# Reading a minibinder interface, one set of mutations at a time

An asparagine in a surface loop of the target meets the binder's first helix, with aspartates and small alanine and glycine residues nearby. The target is a bacterial Ig-like domain-containing protein, and the binder is a 73-residue minibinder. All structures and outcomes here are a structural model's predictions, plausible but not verified by measurement.

Target sequence: MSCTITEENQAHVKKITFDWVSAADGTASGTTEGVYSGLVERLVTIPDATDAPDDNYNVVINDEDETDILMGAGAARDTASTEQVLASSLGCVANDKLSLAITGAGSGKAGRVIVYLK

Starting binder: SIDFEQFSQADVAYVAKALSQVDGRFKLNLYGKAGTKEGMIEQLKDFLENNPDAADARDEAMRQLEAKRAAKS

Modelled complex:
Amino acid sequence: MSCTITEENQAHVKKITFDWVSAADGTASGTTEGVYSGLVERLVTIPDATDAPDDNYNVVINDEDETDILMGAGAARDTASTEQVLASSLGCVANDKLSLAITGAGSGKAGRVIVYLK
Amino acid sequence: SIDFEQFSQADVAYVAKALSQVDGRFKLNLYGKAGTKEGMIEQLKDFLENNPDAADARDEAMRQLEAKRAAKS
């Protein structure tokens, strides 16, 4: 299991990328070093082209109050598709680290989660 | 009534997502144990038991699952 996290900040938008690899139990997790504040403007989920997760894997991003800032919109991602979620379905974060949790991915699978904050 | 225990975890996740999109009163919680197969089933059962007027939304979510299954075969 691994989760590599990168951040890009352009003008008023932060792009946070989680590159995850699942453990044998089909889970992956990772927590940002920095804290963030903003509205989640866009979620993008990308299954790995070679080691795609099991279908309908779940994506959750928790704040430090153990609430999902995606508000459930990361549920059941399609293994064959890059999927995007509109801002109207997403939440926000205030002065908290972000913790990715992947479940249901299958063993040794990979993908990318991108969060855009404004 | 639907026997969600017979579904795969993947199918339970899909139905839970679909129901939450069709009926906004269903707020899917995926934190910790709630995001397991058993946790998602508990949420589905509790919502449908407490909201009998959600039967049309349930049926639409099930139609979406059947379409997803057909696309994979």

Initially, the binder's helix 1 lies against target Asn56, Ala75 and Ala76. A binder loop reaches the target strand carrying Asn58, Val60 and Asn62, while lysines on helix 3 pair with target Asp55 and Asp78. Every mutation is in the binder, and each step is compared with the parent, the best design so far.

## Step 1: Leu28 to Val, Lys68 to Arg

What follows from a shorter loop side chain and a different positive group on helix 3?

Prediction: The variant is less likely to bind, by the model, and the parent stays. Leu28 only grazes target Gly72 and Ala75, whereas Lys68 forms salt bridges with target Asp55 and Asp78. The variant cannot be placed reliably, so its contacts are unknown and either mutation could be responsible.

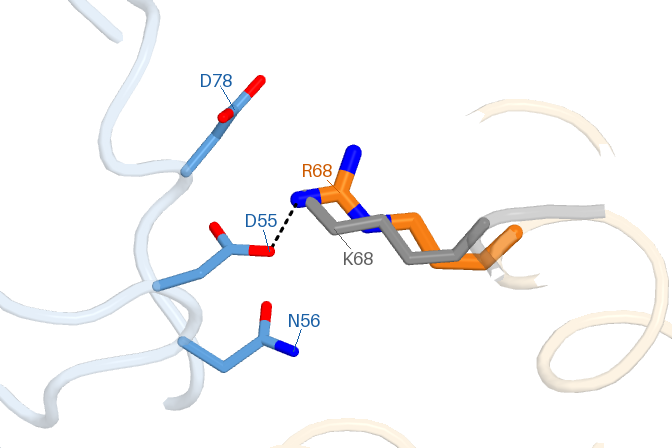
Lys68 to Arg, with the old side chain gray, the new one orange, and target Asp55, Asn56 and Asp78 blue. The close-ups each come from a single predicted structure, whose polar contacts are dashed; the discussion ignores those that don't recur across predictions.

## Step 2: Ala10 to Val, Ala13 to Ile

How do branched side chains fare on helix 1?

Prediction: The model makes binding far less likely. In the parent, the Ala10 backbone hydrogen-bonds to target Asn56, and Ala13 brushes target Asn56, Asn58 and Ala76. No dependable arrangement emerges for the variant, perhaps because the added bulk holds the helix away.

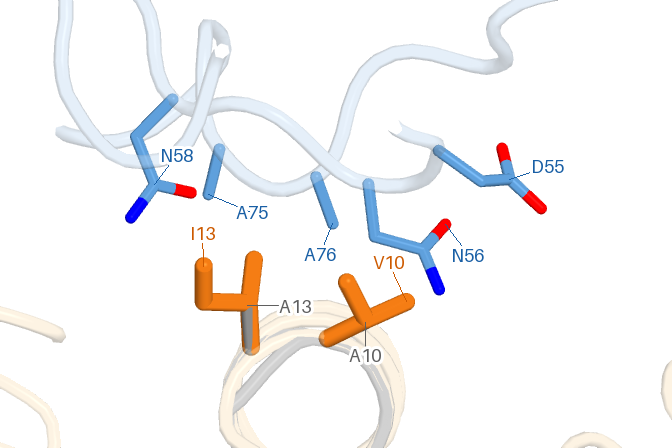
Ala10 to Val and Ala13 to Ile, overlaid on the parent's pose near target Asn56, Asn58 and Ala76.

## Step 3: Lys17 to Phe, Lys68 to His

What if rings replace these lysines?

Prediction: Modelled binding becomes much less likely, with no clear docking position. Lys17, on helix 1, rests against target Ala75 and Ala76 and hydrogen-bonds to the latter's backbone. Phenylalanine's side chain cannot make that bond, and mostly neutral histidine is probably a poor substitute in the Lys68 salt bridges.

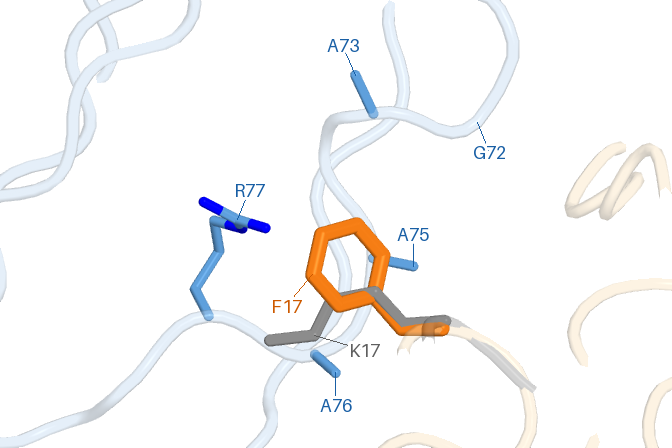
Lys17 to Phe beside target Ala75, Ala76 and Arg77.

## Step 4: Ala10 to Tyr, Lys17 to Arg

How does helix 1 respond to larger residues with unchanged charge?

Prediction: This design is far less likely to bind in the model, which cannot settle its position. Tyrosine may crowd target Asn56, and arginine may fit poorly where lysine meets the backbone of target Ala76.

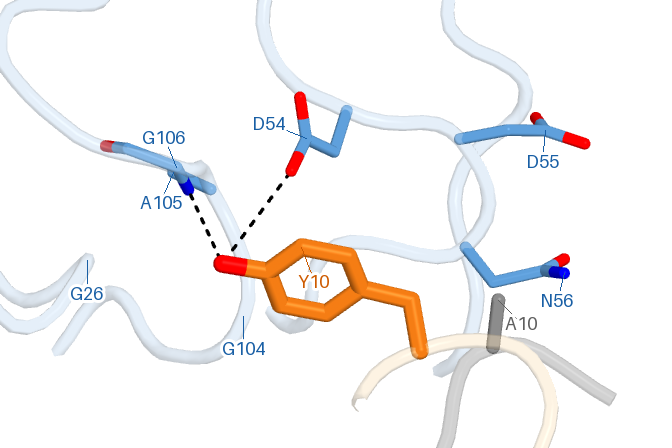
Ala10 to Tyr near target Asp55, Asn56 and Gly104.

## Step 5: Leu30 to Ala, Lys68 to Arg

What does trimming Leu30 do, together with arginine at 68?

Prediction: The computed likelihood of binding falls sharply. Leu30, in the binder loop, lies on target Asn58, Val60 and Ala75. Alanine would probably leave that patch uncovered, though the new contacts are unresolved and Arg68 may contribute.

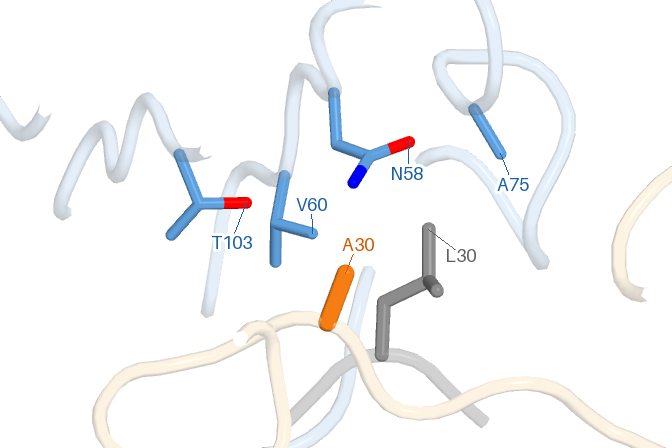
Leu30 to Ala facing target Asn58, Val60 and Ala75.

## Step 6: Leu30 to Met, Tyr31 to Gln

How do more flexible side chains fare in the loop?

Prediction: The variant is more likely to bind, by the model, and becomes the parent. Met30 keeps contact with target Asn58 and Ala75 but trades Val60 for Gly72. Tyr31 touches target Asn62 and hydrogen-bonds to Glu66; Gln31 instead lies against target Thr67 and Asp68, bonding to the Asp68 backbone. That bond may help, but neither mutation is tested alone.

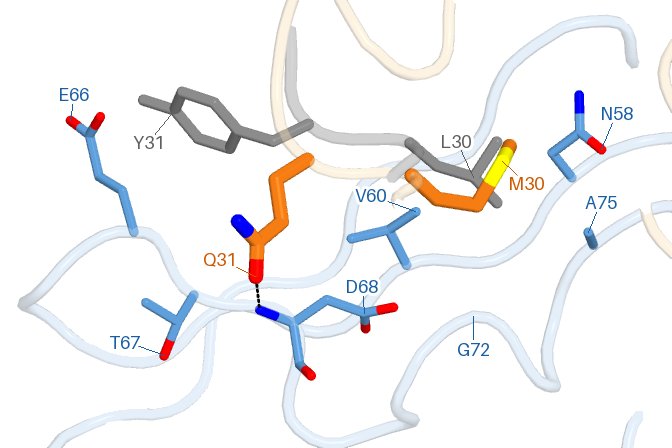
Leu30 to Met and Tyr31 to Gln among target Asn58, Thr67, Asp68 and Ala75.

## Step 7: Lys17 to Asp, Lys68 to Arg

Lys17 sits near the positive target Arg77, so what does reversing its charge do, alongside Arg68?

Prediction: Binding is far less likely, the model suggests, and no trustworthy complex forms. Aspartate removes the like-charge pairing, but probably also lysine's packing and its bond to target Ala76. Arg68 may separately disturb the salt bridges.

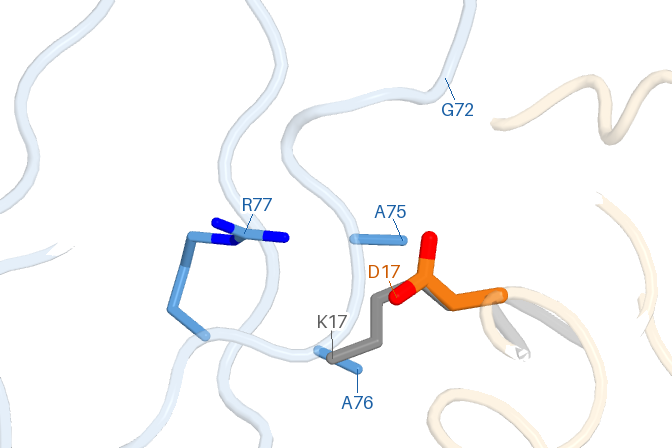
Lys17 to Asp, overlaid on the parent's pose near target Ala76 and Arg77.

## Step 8: Tyr14 to Val, Gln31 to Arg

What happens when helix 1 loses a ring and the loop gains a charge?

Prediction: The model rates this pair much less likely to bind. The parent sets Tyr14 against target Asn56 and Gln31 against target Thr67 and Asp68. Valine may be too short or arginine too long, but the variant's placement is too uncertain to tell.

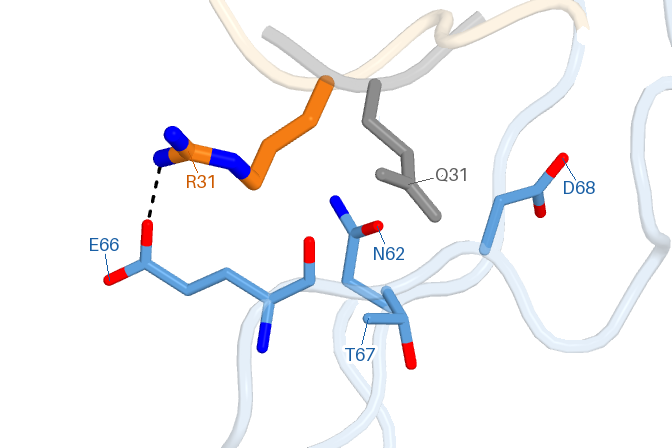
Gln31 to Arg near target Glu66, Thr67 and Asp68.

## Step 9: Lys17 to Tyr, Lys72 to Glu

What comes of an aromatic residue on helix 1 and an acid on helix 3?

Prediction: The modelled chance of binding drops steeply, leaving no reliable contacts. Lys72 forms a salt bridge with target Asp55, which glutamate would be expected to repel. Tyrosine may also miss the bond from Lys17 to target Ala76.

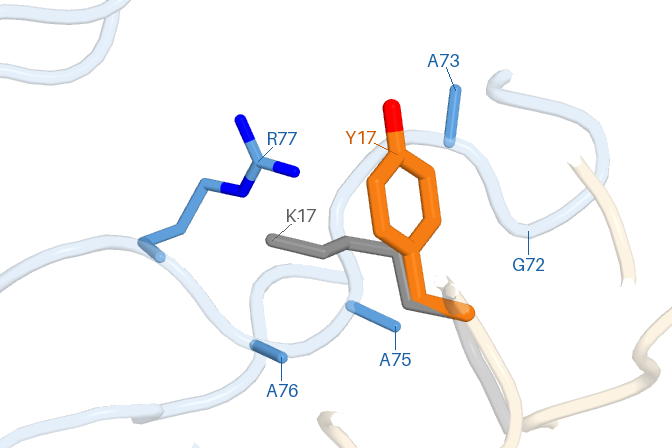
Lys17 to Tyr, overlaid on the parent's pose beside target Ala75, Ala76 and Arg77.

## Step 10: Tyr14 to Asp, Lys68 to Ala

How do shorter side chains on both helices fare?

Prediction: They leave the design far less likely to bind, by the model, and its position undefined. Alanine cannot form salt bridges with target Asp55 and Asp78. Asp14 replaces the ring on target Asn56 with a negative charge, plausibly unwelcome near those acids.

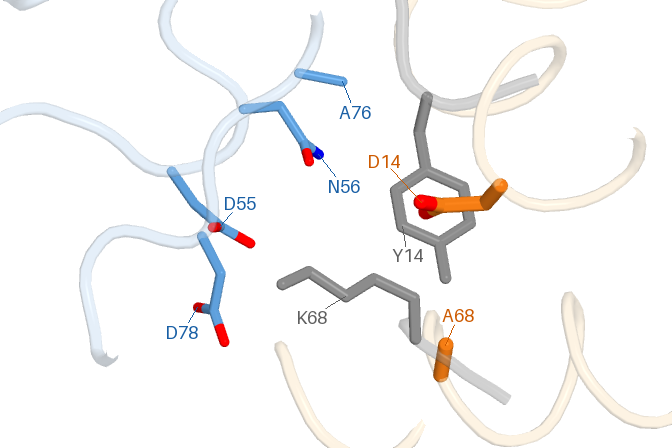
Tyr14 to Asp and Lys68 to Ala around target Asp55, Asn56 and Asp78.

## Step 11: Tyr14 to Phe, Lys68 to Leu

What if the same positions become nonpolar at similar size?

Prediction: According to the model, binding is much less likely. Phenylalanine retains the ring that meets target Asn56, while leucine lacks the charge for target Asp55 and Asp78. Lost salt bridges are a plausible cause, but without a dependable structure or separate tests, the missing hydroxyl cannot be excluded.

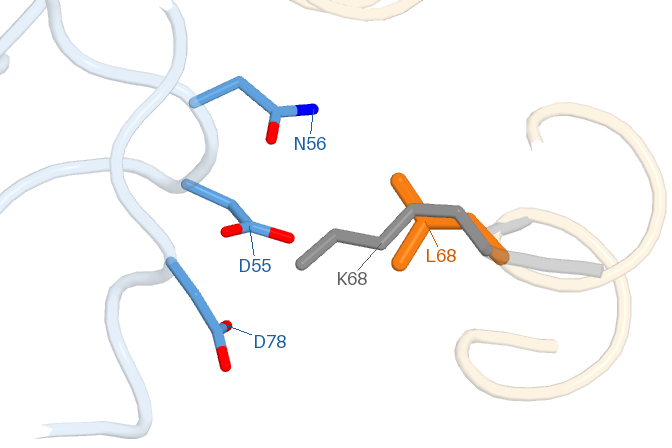
Lys68 to Leu, overlaid on the parent's pose near target Asp55 and Asp78.

## Step 12: Ala13 to Leu, Lys17 to Glu

What do added bulk and a reversed charge do to helix 1?

Prediction: The computed odds of binding are far lower, and the helix has no assured placement. Leucine may crowd alanine's close approach to the target. Glutamate could attract target Arg77, but cannot donate lysine's hydrogen bond to target Ala76.

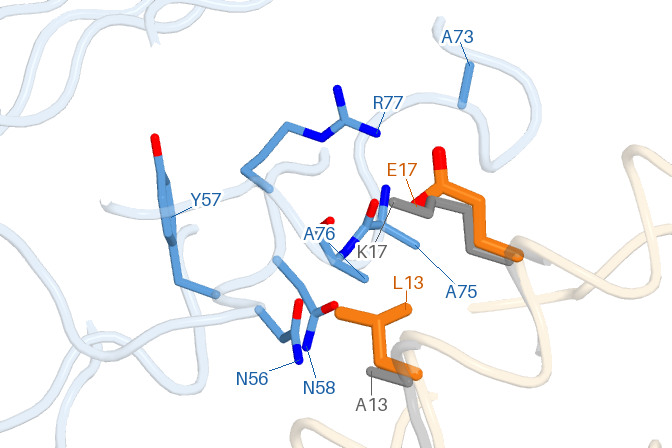
Ala13 to Leu and Lys17 to Glu, overlaid on the parent's pose near target Asn58, Ala76 and Arg77.

## Step 13: Ala10 to Gly, Gln31 to Val

What follows from smaller residues in helix 1 and the loop?

Prediction: The model finds binding more likely, and both mutations carry forward. Gly10 preserves the backbone bond to target Asn56. Val31 stays against target Asp68, giving up glutamine's hydrogen bond and its contact with target Thr67. Binder Tyr14 now also reaches target Ala76, which suggests that the helix settles closer.

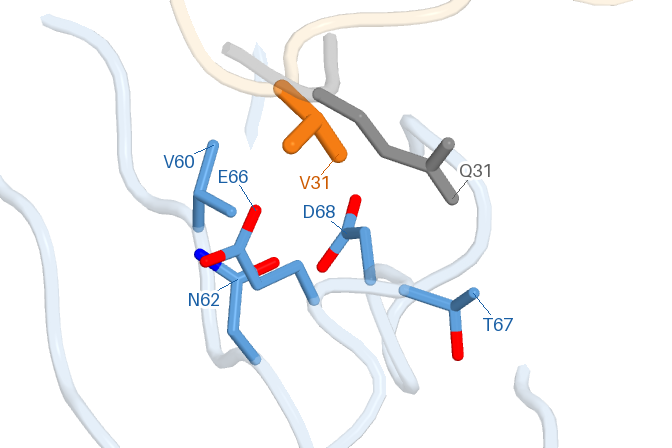
Gln31 to Val near target Asn62, Thr67 and Asp68.

## Step 14: Lys17 to Leu, Lys72 to Asn

How does the design respond when these lysines turn neutral?

Prediction: It is far less likely to bind, by the model, with no convincing docked arrangement. Leucine might still touch target Ala75 and Ala76 but offers no side-chain hydrogen bond, and asparagine cannot reproduce the salt bridge to target Asp55.

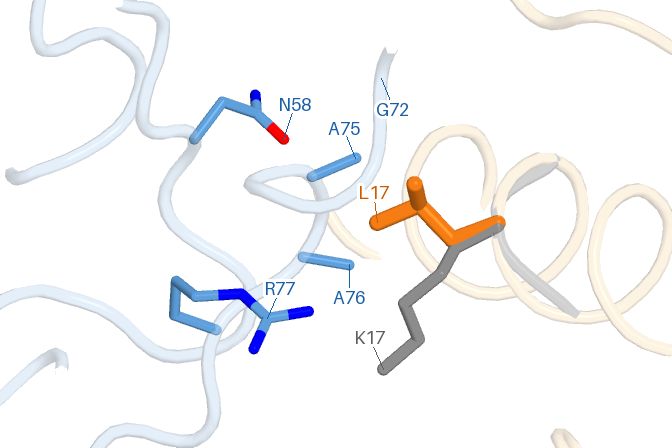
Lys17 to Leu, overlaid on the parent's pose beside target Ala75, Ala76 and Arg77.

## Step 15: Leu28 to Ile, Met30 to Leu

What does reshaping the loop's hydrophobic residues do?

Prediction: Binding becomes more likely in the model, making this the new parent. Ile28 sits against target Gly72, which Leu28 only skims. Leu30 keeps methionine's contacts with target Asn58 and Ala75 and regains Val60, while binder Val31 adds target Asn62. The loop as a whole seems to fit more snugly.

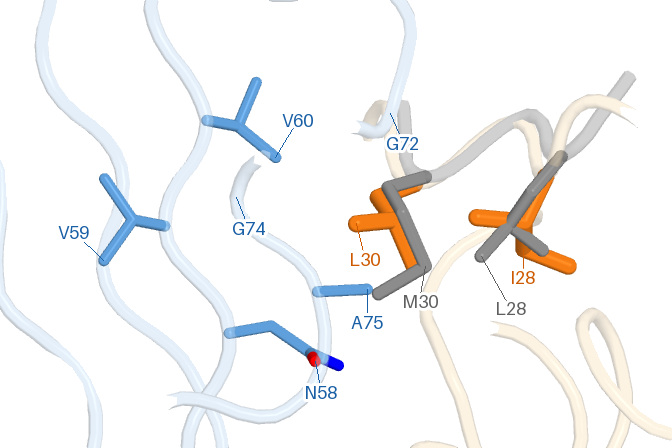
Leu28 to Ile and Met30 to Leu against target Asn58, Val60, Gly72 and Ala75.

## Step 16: Gly10 to Gln, Leu30 to Tyr

What if both positions take larger, more polar residues?

Prediction: The model judges binding much less likely and leaves the interface unresolved. Glutamine may obstruct the backbone's approach to target Asn56, and tyrosine may overfill leucine's place on target Asn58, Val60 and Ala75.

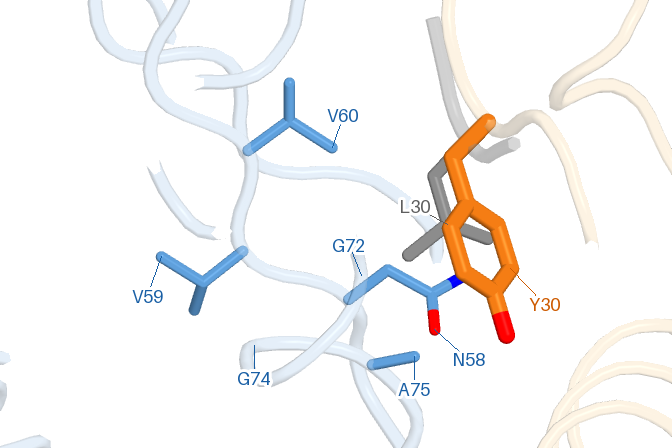
Leu30 to Tyr facing target Asn58, Val60 and Ala75.

## Step 17: Ala13 to Leu, Leu30 to Ile

How do a larger helix residue and a shifted branch in the loop fare?

Prediction: Together they make modelled binding far less likely, with no firm placement. Ala13 now rests on target Ala76, probably leaving little room for leucine. Isoleucine branches nearer the backbone than Leu30 and may meet target Val60 less well, although Leu13 alone could explain the loss.

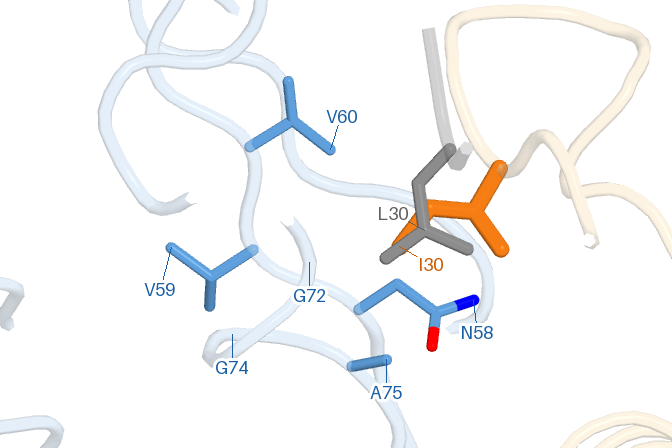
Leu30 to Ile beside target Asn58, Val60 and Ala75.

## Step 18: Lys27 to Met, Val31 to Asp

What happens when the loop loses a positive charge and gains a negative one?

Prediction: By the model, this variant is far less likely to bind. Met27 lies against target Met71, which Lys27 hardly reaches. Asp31 hydrogen-bonds to target Asn62 but loses valine's packing there and on target Asp68. These contacts alone do not explain so large a drop; repulsion from target Glu66 and Asp68 may contribute.

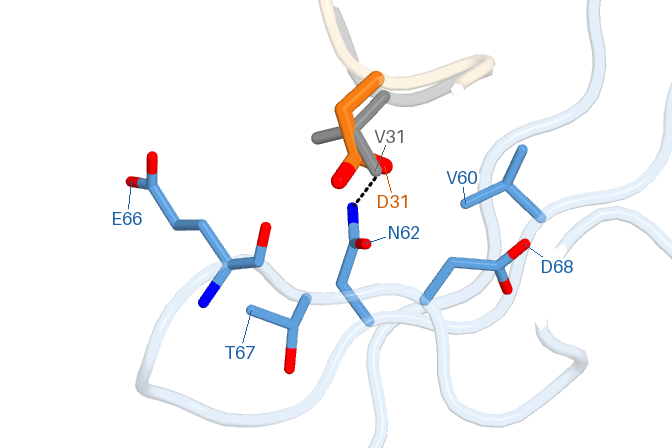
Val31 to Asp near target Asn62, Glu66 and Asp68.

## Step 19: Val31 to Ser, Asp56 to Glu

What comes of a hydroxyl in the loop and a longer acid on helix 3?

Prediction: Binding is about as likely as before in the model, so the parent stays. Ser31 exchanges valine's packing for hydrogen bonds to target Asn62 and the backbone of target Glu66, apparently an even trade. Binder position 56 makes no lasting target contact with either side chain.

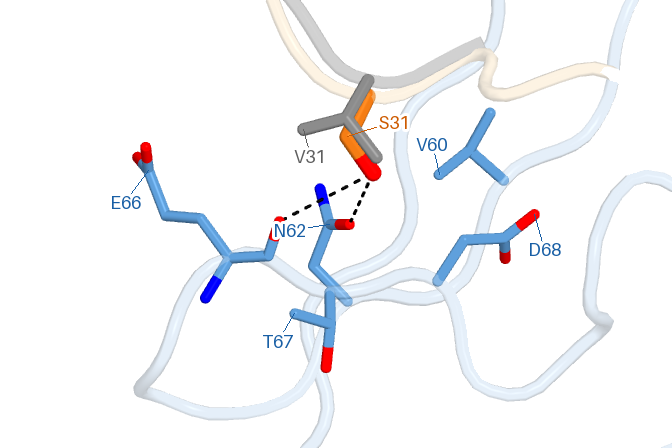
Val31 to Ser near target Asn62, Glu66 and Asp68.

## The resulting design

The best design comes from step 15 and is far more likely to bind than the start, by the model. It carries Ala10 to Gly, Leu28 to Ile and Tyr31 to Val, with position 30 back at leucine.

Final binder: SIDFEQFSQGDVAYVAKALSQVDGRFKINLVGKAGTKEGMIEQLKDFLENNPDAADARDEAMRQLEAKRAAKS

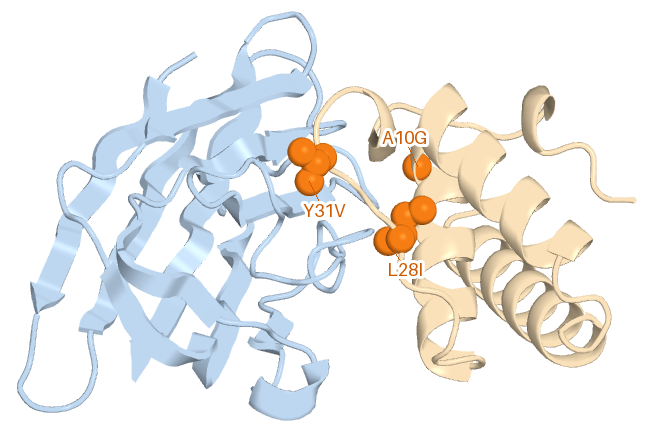
The final complex, with the target pale blue, the binder pale orange and side chains that differ from the start as orange spheres.

## What this target wants from a binder

Because mutations come in pairs throughout, preferences at single positions are inferences. On binder helix 1, the predictions favor glycine or alanine at 10 and alanine at 13, with Tyr14 lying on target Asn56 and Ala76. They also favor Lys17, which combines packing with a bond to the backbone of target Ala76, despite nearby target Arg77. On helix 3, they favor Lys68 facing target Asp55 and Asp78, and Lys72 facing Asp55.

In the binder loop, the predictions favor medium-sized hydrophobic residues: Ile28 on target Gly72, Leu30 on target Asn58, Val60 and Ala75, and Val31 on target Asn62 and Asp68. Methionine appears tolerated at 30, as do neutral serine and glutamine at 31.

The predictions argue against bulk at binder positions 10 and 13, replacing Tyr14 or the lysines at 17, 68 and 72, placing alanine, tyrosine or isoleucine at 30, and putting either charge at 31.